A nanobody that settles against helices has to cover exposed hydrocarbon while accommodating the charged side chains around it. That was the problem on this DUF1318 domain-containing protein from Alphaproteobacteria, where leucines and alanines lie among lysine, arginine and glutamate. All structures and outcomes here were predicted by a model, and none was measured.

Target sequence: MKRMMALAGVFLLLSAPAMAQNMTPRGWDGLDDAKVQGLVGERYDGYVAPVREDVPQDMLPSIESINNERLERYEAIAERNRLELQAVQGLAGEKLIEMTPEGQYVMPQEGQWVRKNNNSHP

Starting nanobody: DVQLVESGGGLVQAGGSLRLSCAASGFTFSRFIMYWGRQAPGKGREWVSGIGGKGRYTAYASSVKGRFTISRDNAKNTLYLQMNNLKPEDTALYYCVKIGNEDDINLFDDDAENYWGQGTQVTVSS

Modelled complex:
């Protein structure tokens, strides 16, 4: 006889400012929504960034958190394989841009945001 | 179905040059990151150089940077490694490697579906 315990997850509200309380550890879900809305995109060097300077300020800590996790992964790859970090970043960036769905933003070259188009993936 | 066939290895004097080739088949070559690995006698595998699917981005281990050049010809489904100023420590079996499947960004995970060729021997005498 098995009992399944469902935890009704209520995040702790103690001492948290509204902005800190809205920071979710589920960066992938938040990132995906932000990409679909055209607010963030994939850069040539393997990091995400705001497409425009006027993105909601509460998104910036989430972007930083995602990029810190990516940096740690790129550093581990570089150290394990005795590579320059920038080379790992560039290889990852090219792949992440290639995987980006049609209609979302990418920066294939520094300073140049473009939208992926219909001809990218048949 | 994935096949990777390396060639171009051999015996060469220190300071010499070799050009390795890898003929690839069984996949859409231009969609994949490719790299060269090597294994010296009595040592583990070492990553040498990688190149993005379009050939735009390249990466080199610090021990070979400035001496080795990776390139690819997507029309011929062929990966290359130009090795100049060879040293005895470059002596190894060199492998052509295809990084996992198209959606995998784990660039260097041995447990991924990376495919390895049989290798081509490079021996550098002093």
């Amino acid at each position: 006889m098995k009992r399944m315990m469902a935890l009704a997850g209520v995040f702790l509200l103690l001492s948290a400012p509204a902005m800190a309380q809205n920071m979710t550890p589920r960066g992938w879900d938040g990132l995906d929504d932000a990409k679909v809305q055209g607010l963030v995109g994939e850069r040539y060097d393997g990091y995400v960034a705001p497409v425009r300077e006027d993105v909601p300020q509460d998104m910036l800590p989430s972007i930083e958190s995602i990029n810190n996790e990516r940096l740690e992964r790129y550093e581990a790859i570089a150290e394990r394989n005795r590579l320059e970090l920038q080379a790992v970043q560039g290889l990852a960036g090219e792949k992440l841009i290639e995987m980006t769905p049609e209609g979302q933003y990418v920066m294939p070259q520094e300073g140049q945001w473009v939208r992926k188009n219909n001809n990218s993936h048949p | 179905d994935v096949q990777l066939v390396e060639s171009g290895g051999g015996l060469v004097q220190a300071g010499g040059s070799l050009r390795l080739s890898c003929a690839a088949s069984g996949f859409t070559f231009s969609r994949f990151i490719m790299y060269w690995g090597r294994q010296a006698p009595g040592k583990g595998r070492e990553w040498v150089s990688g190149i993005g699917g379009k050939g735009r981005y390249t990466a080199y281990a610090s021990s070979v940077k400035g001496r080795f050049t990776i390139s690819r010809d997507n029309a011929k489904n062929t990966l290359y490694l130009q090795m100049n100023n060879l040293k005895p420590e470059d002596t190894a079996l060199y492998y052509c490697v295809k990084i996992g499947n198209e959606d995998d960004i784990n660039l260097f995970d041995d447990d991924a579906e990376n495919y390895w060729g049989q290798g081509t021997q490079v021996t550098v005498s002093s």

Numbering runs sequentially along each chain, without an antibody scheme. Replacements always refer to the binder.

At the start, binder I33 in CDR1 lay against target K95, while Y57 and A59 in CDR2 covered target A87, G90, L91 and E94. In CDR3, I105, L107 and F108 met a largely nonpolar surface including target I77, A92, L96 and M99. Framework residues reached the target's R82–E84 loop.

N101S, in CDR3, was predicted to be harmless but no help. Asparagine and serine both only grazed target K95, so there was probably little to lose. Binder A59 picked up a contact with target L83, and the starting design was retained.

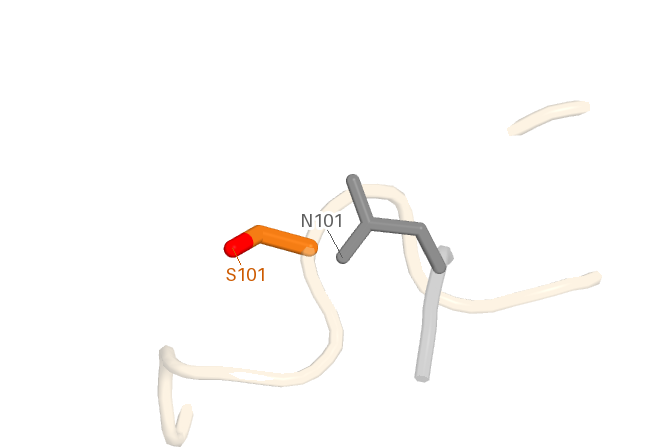
N101S, with the old side chain gray and the new one orange; target residues, blue in these close-ups, are too distant to be drawn here. Each close-up shows one of several predicted models, with close polar atoms joined by dashes; some don't hold up in repeat predictions, and the text doesn't count them.

R31K+I33L+Y57W+N101F was predicted to weaken binding. Binder I33 and Y57 had rested on target K95 and the G90–E94 stretch, while R31 and N101 were peripheral. Two larger rings may have crowded the site, but the model found no reliable placement, so no replacement could be singled out.

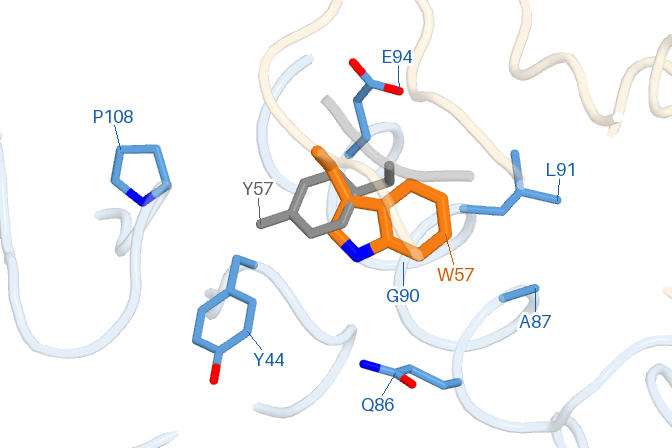
Y57W with target residues including G90, L91 and E94.

By the model, G52F+A59M+I105V+F108W was less likely to bind. It enlarged two small CDR2 residues near target L91, shortened the side chain on target L96 and M99, and widened the ring on target I77, N81, L83 and V88. With the docking uncertain, the cause stayed open.

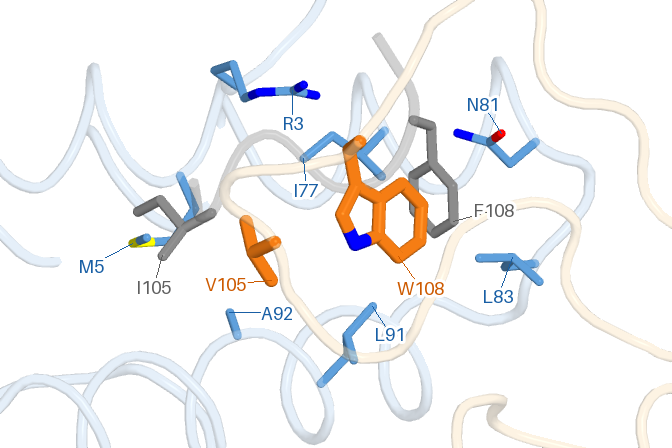
F108W and I105V with target residues including I77, N81 and L83.

Y57L+F108L was predicted to impair binding. Both aromatic rings, one on target G90, L91 and E94 and the other on the patch around I77, became branched leucines. Leucine is nonpolar but cannot reproduce a flat face, which may have mattered at either position; no dependable structure emerged to check this.

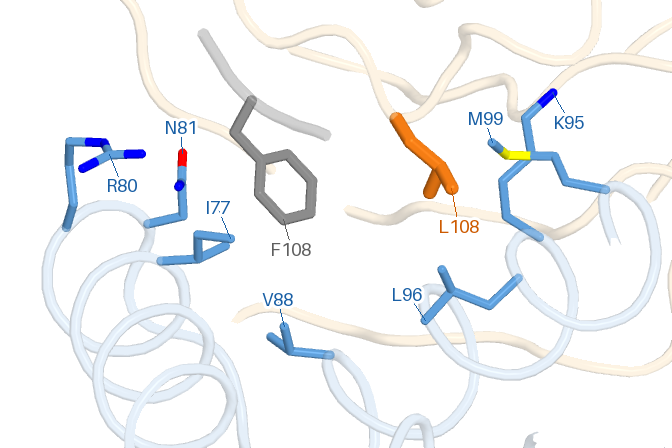
F108L laid onto the earlier design's pose, with target residues including I77, N81 and V88.

G50E+A59I+D103P+I105V was predicted to be very harmful. Binder G50 had no consistent target contact and D103 only skimmed target K95 and M99, whereas A59 and I105 sat on nonpolar surface. A buried charge or a constrained CDR3 could have been responsible, but the new contacts could not be determined.

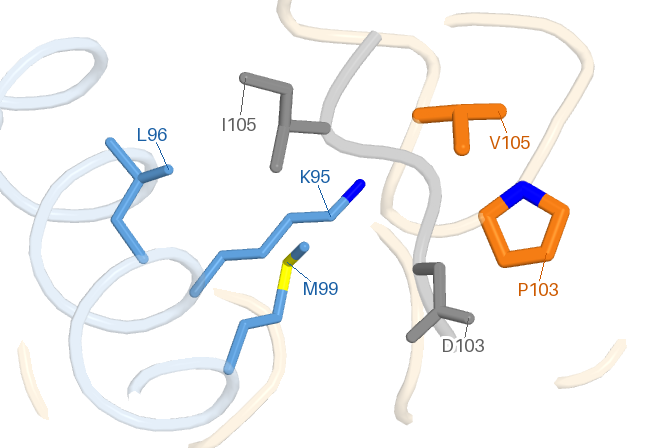
I105V and D103P with target K95, L96 and M99.

R31N+G53K made the nanobody much less likely to bind, by the model. Binder R31 had brushed target K95 and E98, and G53 had brushed E94. Such faint contacts did not explain the result, and the variant had no clear pose. Glycine's flexibility may have been important to CDR2.

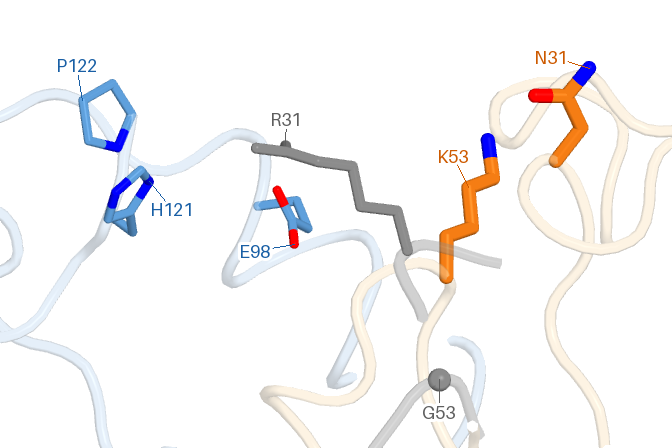
G53K and R31N with target E98, H121 and P122.

I99D+L107H, both in CDR3, was predicted to strengthen binding greatly. Binder I99 had made no lasting target contact, but aspartate formed a salt bridge with target K95. H107 gave up leucine's contact with target A92 and only grazed R73. The pose shifted, and binder D109 gained packing on target I77, a salt bridge with R80 and a hydrogen bond to N81. Pairing the lysine's charge was a plausible source of the gain, although neither replacement was tested alone. This became the best design so far.

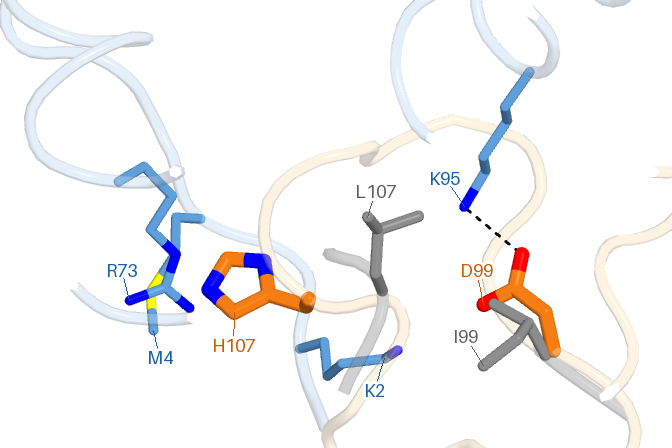
L107H and I99D, with the old binder laid onto the new pose and target residues including R73 and K95.

Y57A, added to that design, was predicted to improve binding by a wide margin. Tyrosine had lain across target G90, L91 and E94. Alanine kept the first two contacts and, as the pose shifted, made a backbone hydrogen bond to E94, as did binder G55 and R56. Framework W47 also reached target L91. Removing the ring apparently let the CDR2 backbone approach the glutamate, which the earlier tryptophan and leucine may have been too large to allow. Y57A was carried forward.

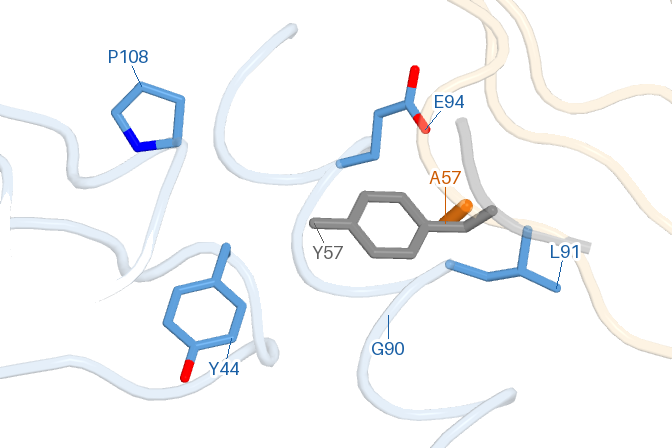
Y57A with target residues including G90, L91 and E94.

G53N+A59W+N101W+D104E was predicted to weaken binding severely. Binder G53 had been beside target E94, A59 had rested on A87 and L91, and N101 and D104 had made backbone hydrogen bonds to K95. All four grew, perhaps obstructing that close approach, but the model could not settle on a complex.

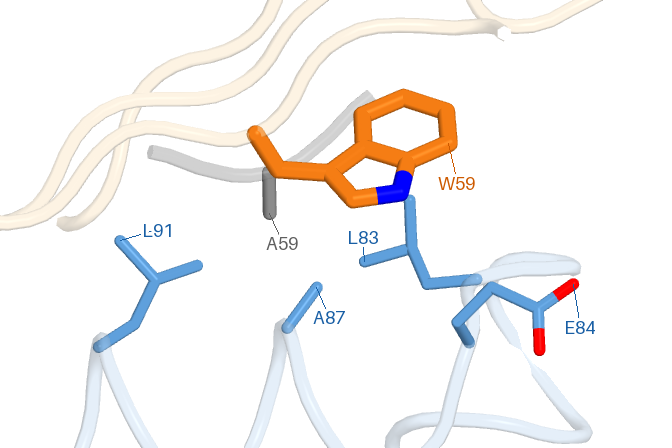
A59W with target L83, E84, A87 and L91.

D104P left predicted binding about unchanged. Proline traded a backbone hydrogen bond to target K95 for packing on L96 and M99. Binder D103 gained a salt bridge with target R73, I105 reached R73 and H107 reached A92, while W47 lost target N81, L83 and L91. Gains and losses seemingly cancelled, and the replacement was not adopted.

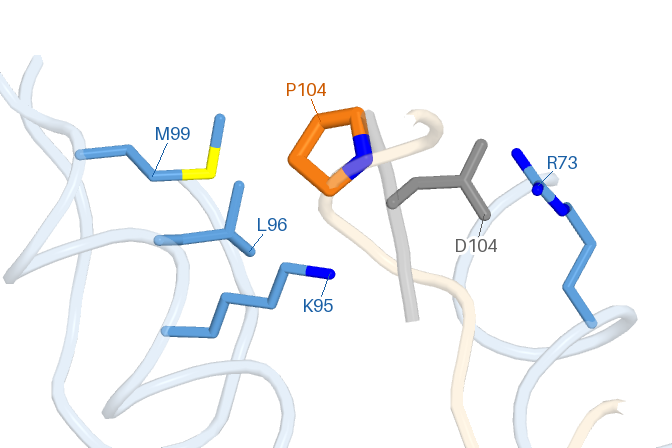
D104P with target R73, K95, L96 and M99.

N101S+D104P+I105L+H107V was more likely to bind, by the model. Binder S101 kept the backbone hydrogen bond to target K95, and P104 again covered L96 and M99. Where I105 had touched target Y74 and A92, leucine spanned R70, R73, Y74 and L96. Where H107 had lacked a steady partner, valine nestled against target I77, L91 and A92. Binder D103 and N106 gained polar contacts with target R73, and D103 a backbone bond to K95, while W47 lost the same contacts as before.

N101S had been neutral in the starting design and D104P in this one, which pointed to the new aliphatic side chains or to cooperation among the replacements. All four entered the best design so far.

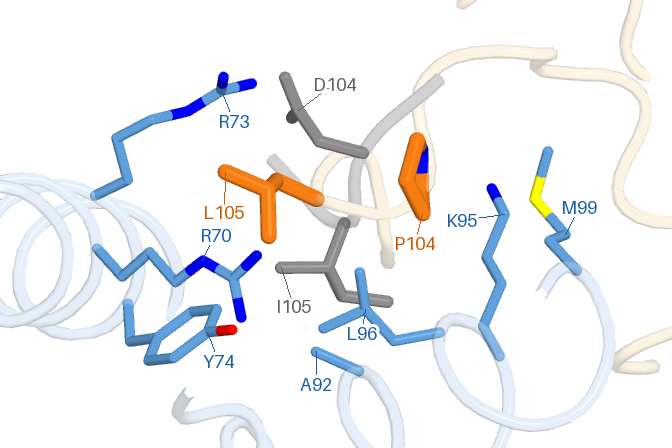
I105L and D104P with target residues including R70, R73, Y74, L96 and M99.

G55S made no appreciable difference to predicted binding and was set aside. Serine preserved this CDR2 position's hydrogen bond to target E94, as might be expected of a bond made through the backbone.

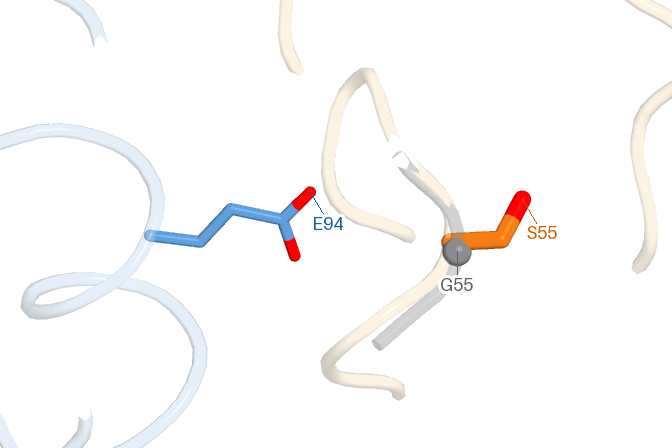
G55S with target E94.

For R56S, the prediction was a harmless change with no benefit. Binder R56 had packed on target E94, bonded to it through the backbone, and hydrogen-bonded to the backbone of target P108. Serine scarcely reached E94, and binder G55 lost its bond to E94 and A57 its contact with target G90. The contacts did not explain why this cost so little. Arginine stayed.

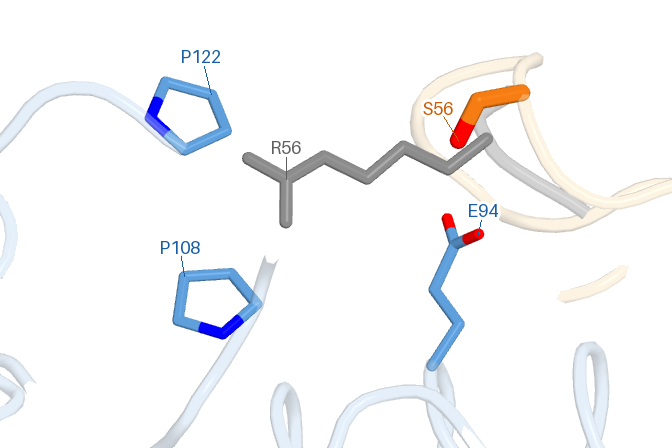
R56S with target E94, P108 and P122.

D103Q was about as likely to bind as the best design so far, by the model. Glutamine lost the salt bridge with target R73 but kept the backbone hydrogen bond to K95, suggesting that this charge pair contributed little. Aspartate was retained.

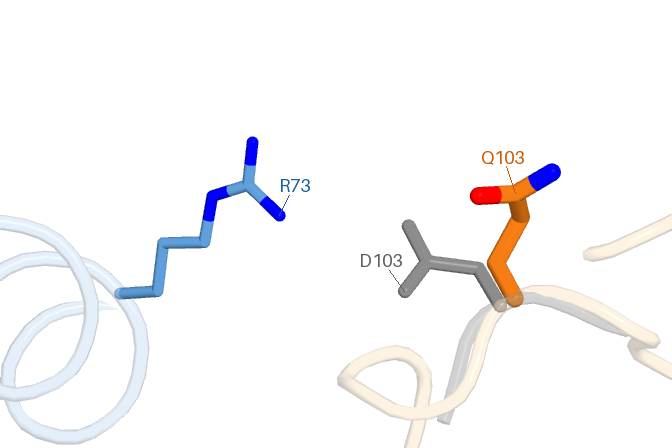
D103Q with target R73.

R31K+R56Y+P104T+V107Y was predicted to be harmful. Binder K31 still touched target E98 but lacked arginine's salt bridge. Y56 held target E94 but lost the P108 backbone, and T104 still covered L96 and M99. Y107 kept target I77 and A92, adding a hydrogen bond to the A92 backbone but losing L91.

The pose shifted: binder W47 regained target N81 and L83, but K65 lost packing on E84, L105 left L96, and F108 lost its backbone bond to N81. Tyrosine may have been too bulky for valine's niche, though its effect was not isolated. The variant was dropped.

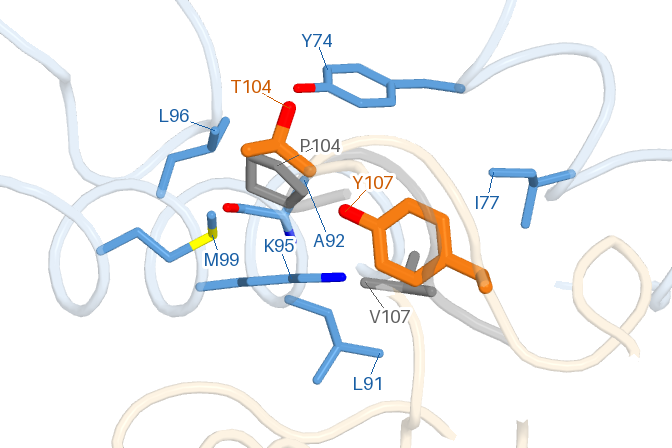
V107Y and P104T with target residues including I77, L91, A92, L96 and M99.

I51E, in CDR2, was predicted neither to strengthen nor to weaken binding. Both side chains made only glancing contact with target L91, so the charge probably stayed clear of the nonpolar interface. It was not kept.

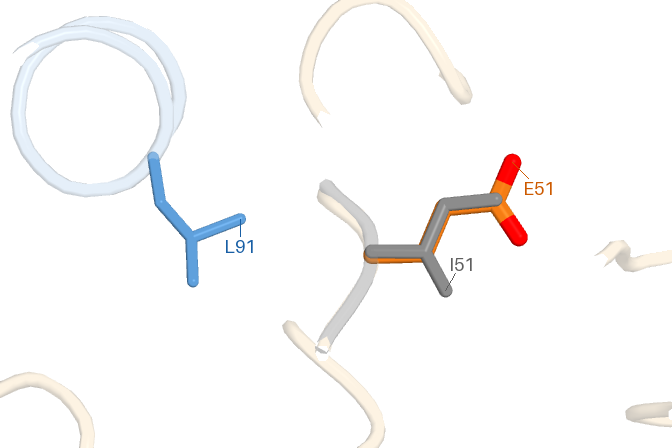
I51E with target L91.

The overall best design carried Y57A+I99D+N101S+D104P+I105L+L107V. The model placed it on the target with confidence and rated it far more likely to bind than the start.

Final nanobody: DVQLVESGGGLVQAGGSLRLSCAASGFTFSRFIMYWGRQAPGKGREWVSGIGGKGRATAYASSVKGRFTISRDNAKNTLYLQMNNLKPEDTALYYCVKDGSEDPLNVFDDDAENYWGQGTQVTVSS

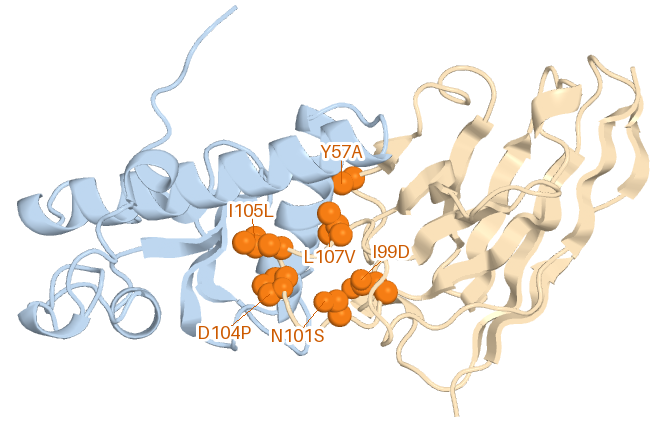
The whole final complex, with the target pale blue, the binder pale orange and side chains that differ from the start as orange spheres.

On this target, the predictions favored a small side chain at binder position 57, with the backbone of residues 53–57 hydrogen-bonding to target E94. They favored meeting target K95 with an aspartate at binder position 99 and with CDR3 backbone bonds. Nonpolar residues of modest size suited the neighboring surface: binder P104 on target L96 and M99, L105 on Y74 and L96, and V107 on I77, L91 and A92, with F108 covering L83 and L91.

Around this core, binder R31 and K54 paired with target E98, and K65 with E84. Binder positions 51, 55, 56 and 103 each tolerated the single replacement tried. The clearest thing to avoid was bulk at binder position 57. Enlarging G53 or A59, or replacing R31 or F108, also accompanied weaker predicted binding, but only in combinations, so those warnings remained tentative.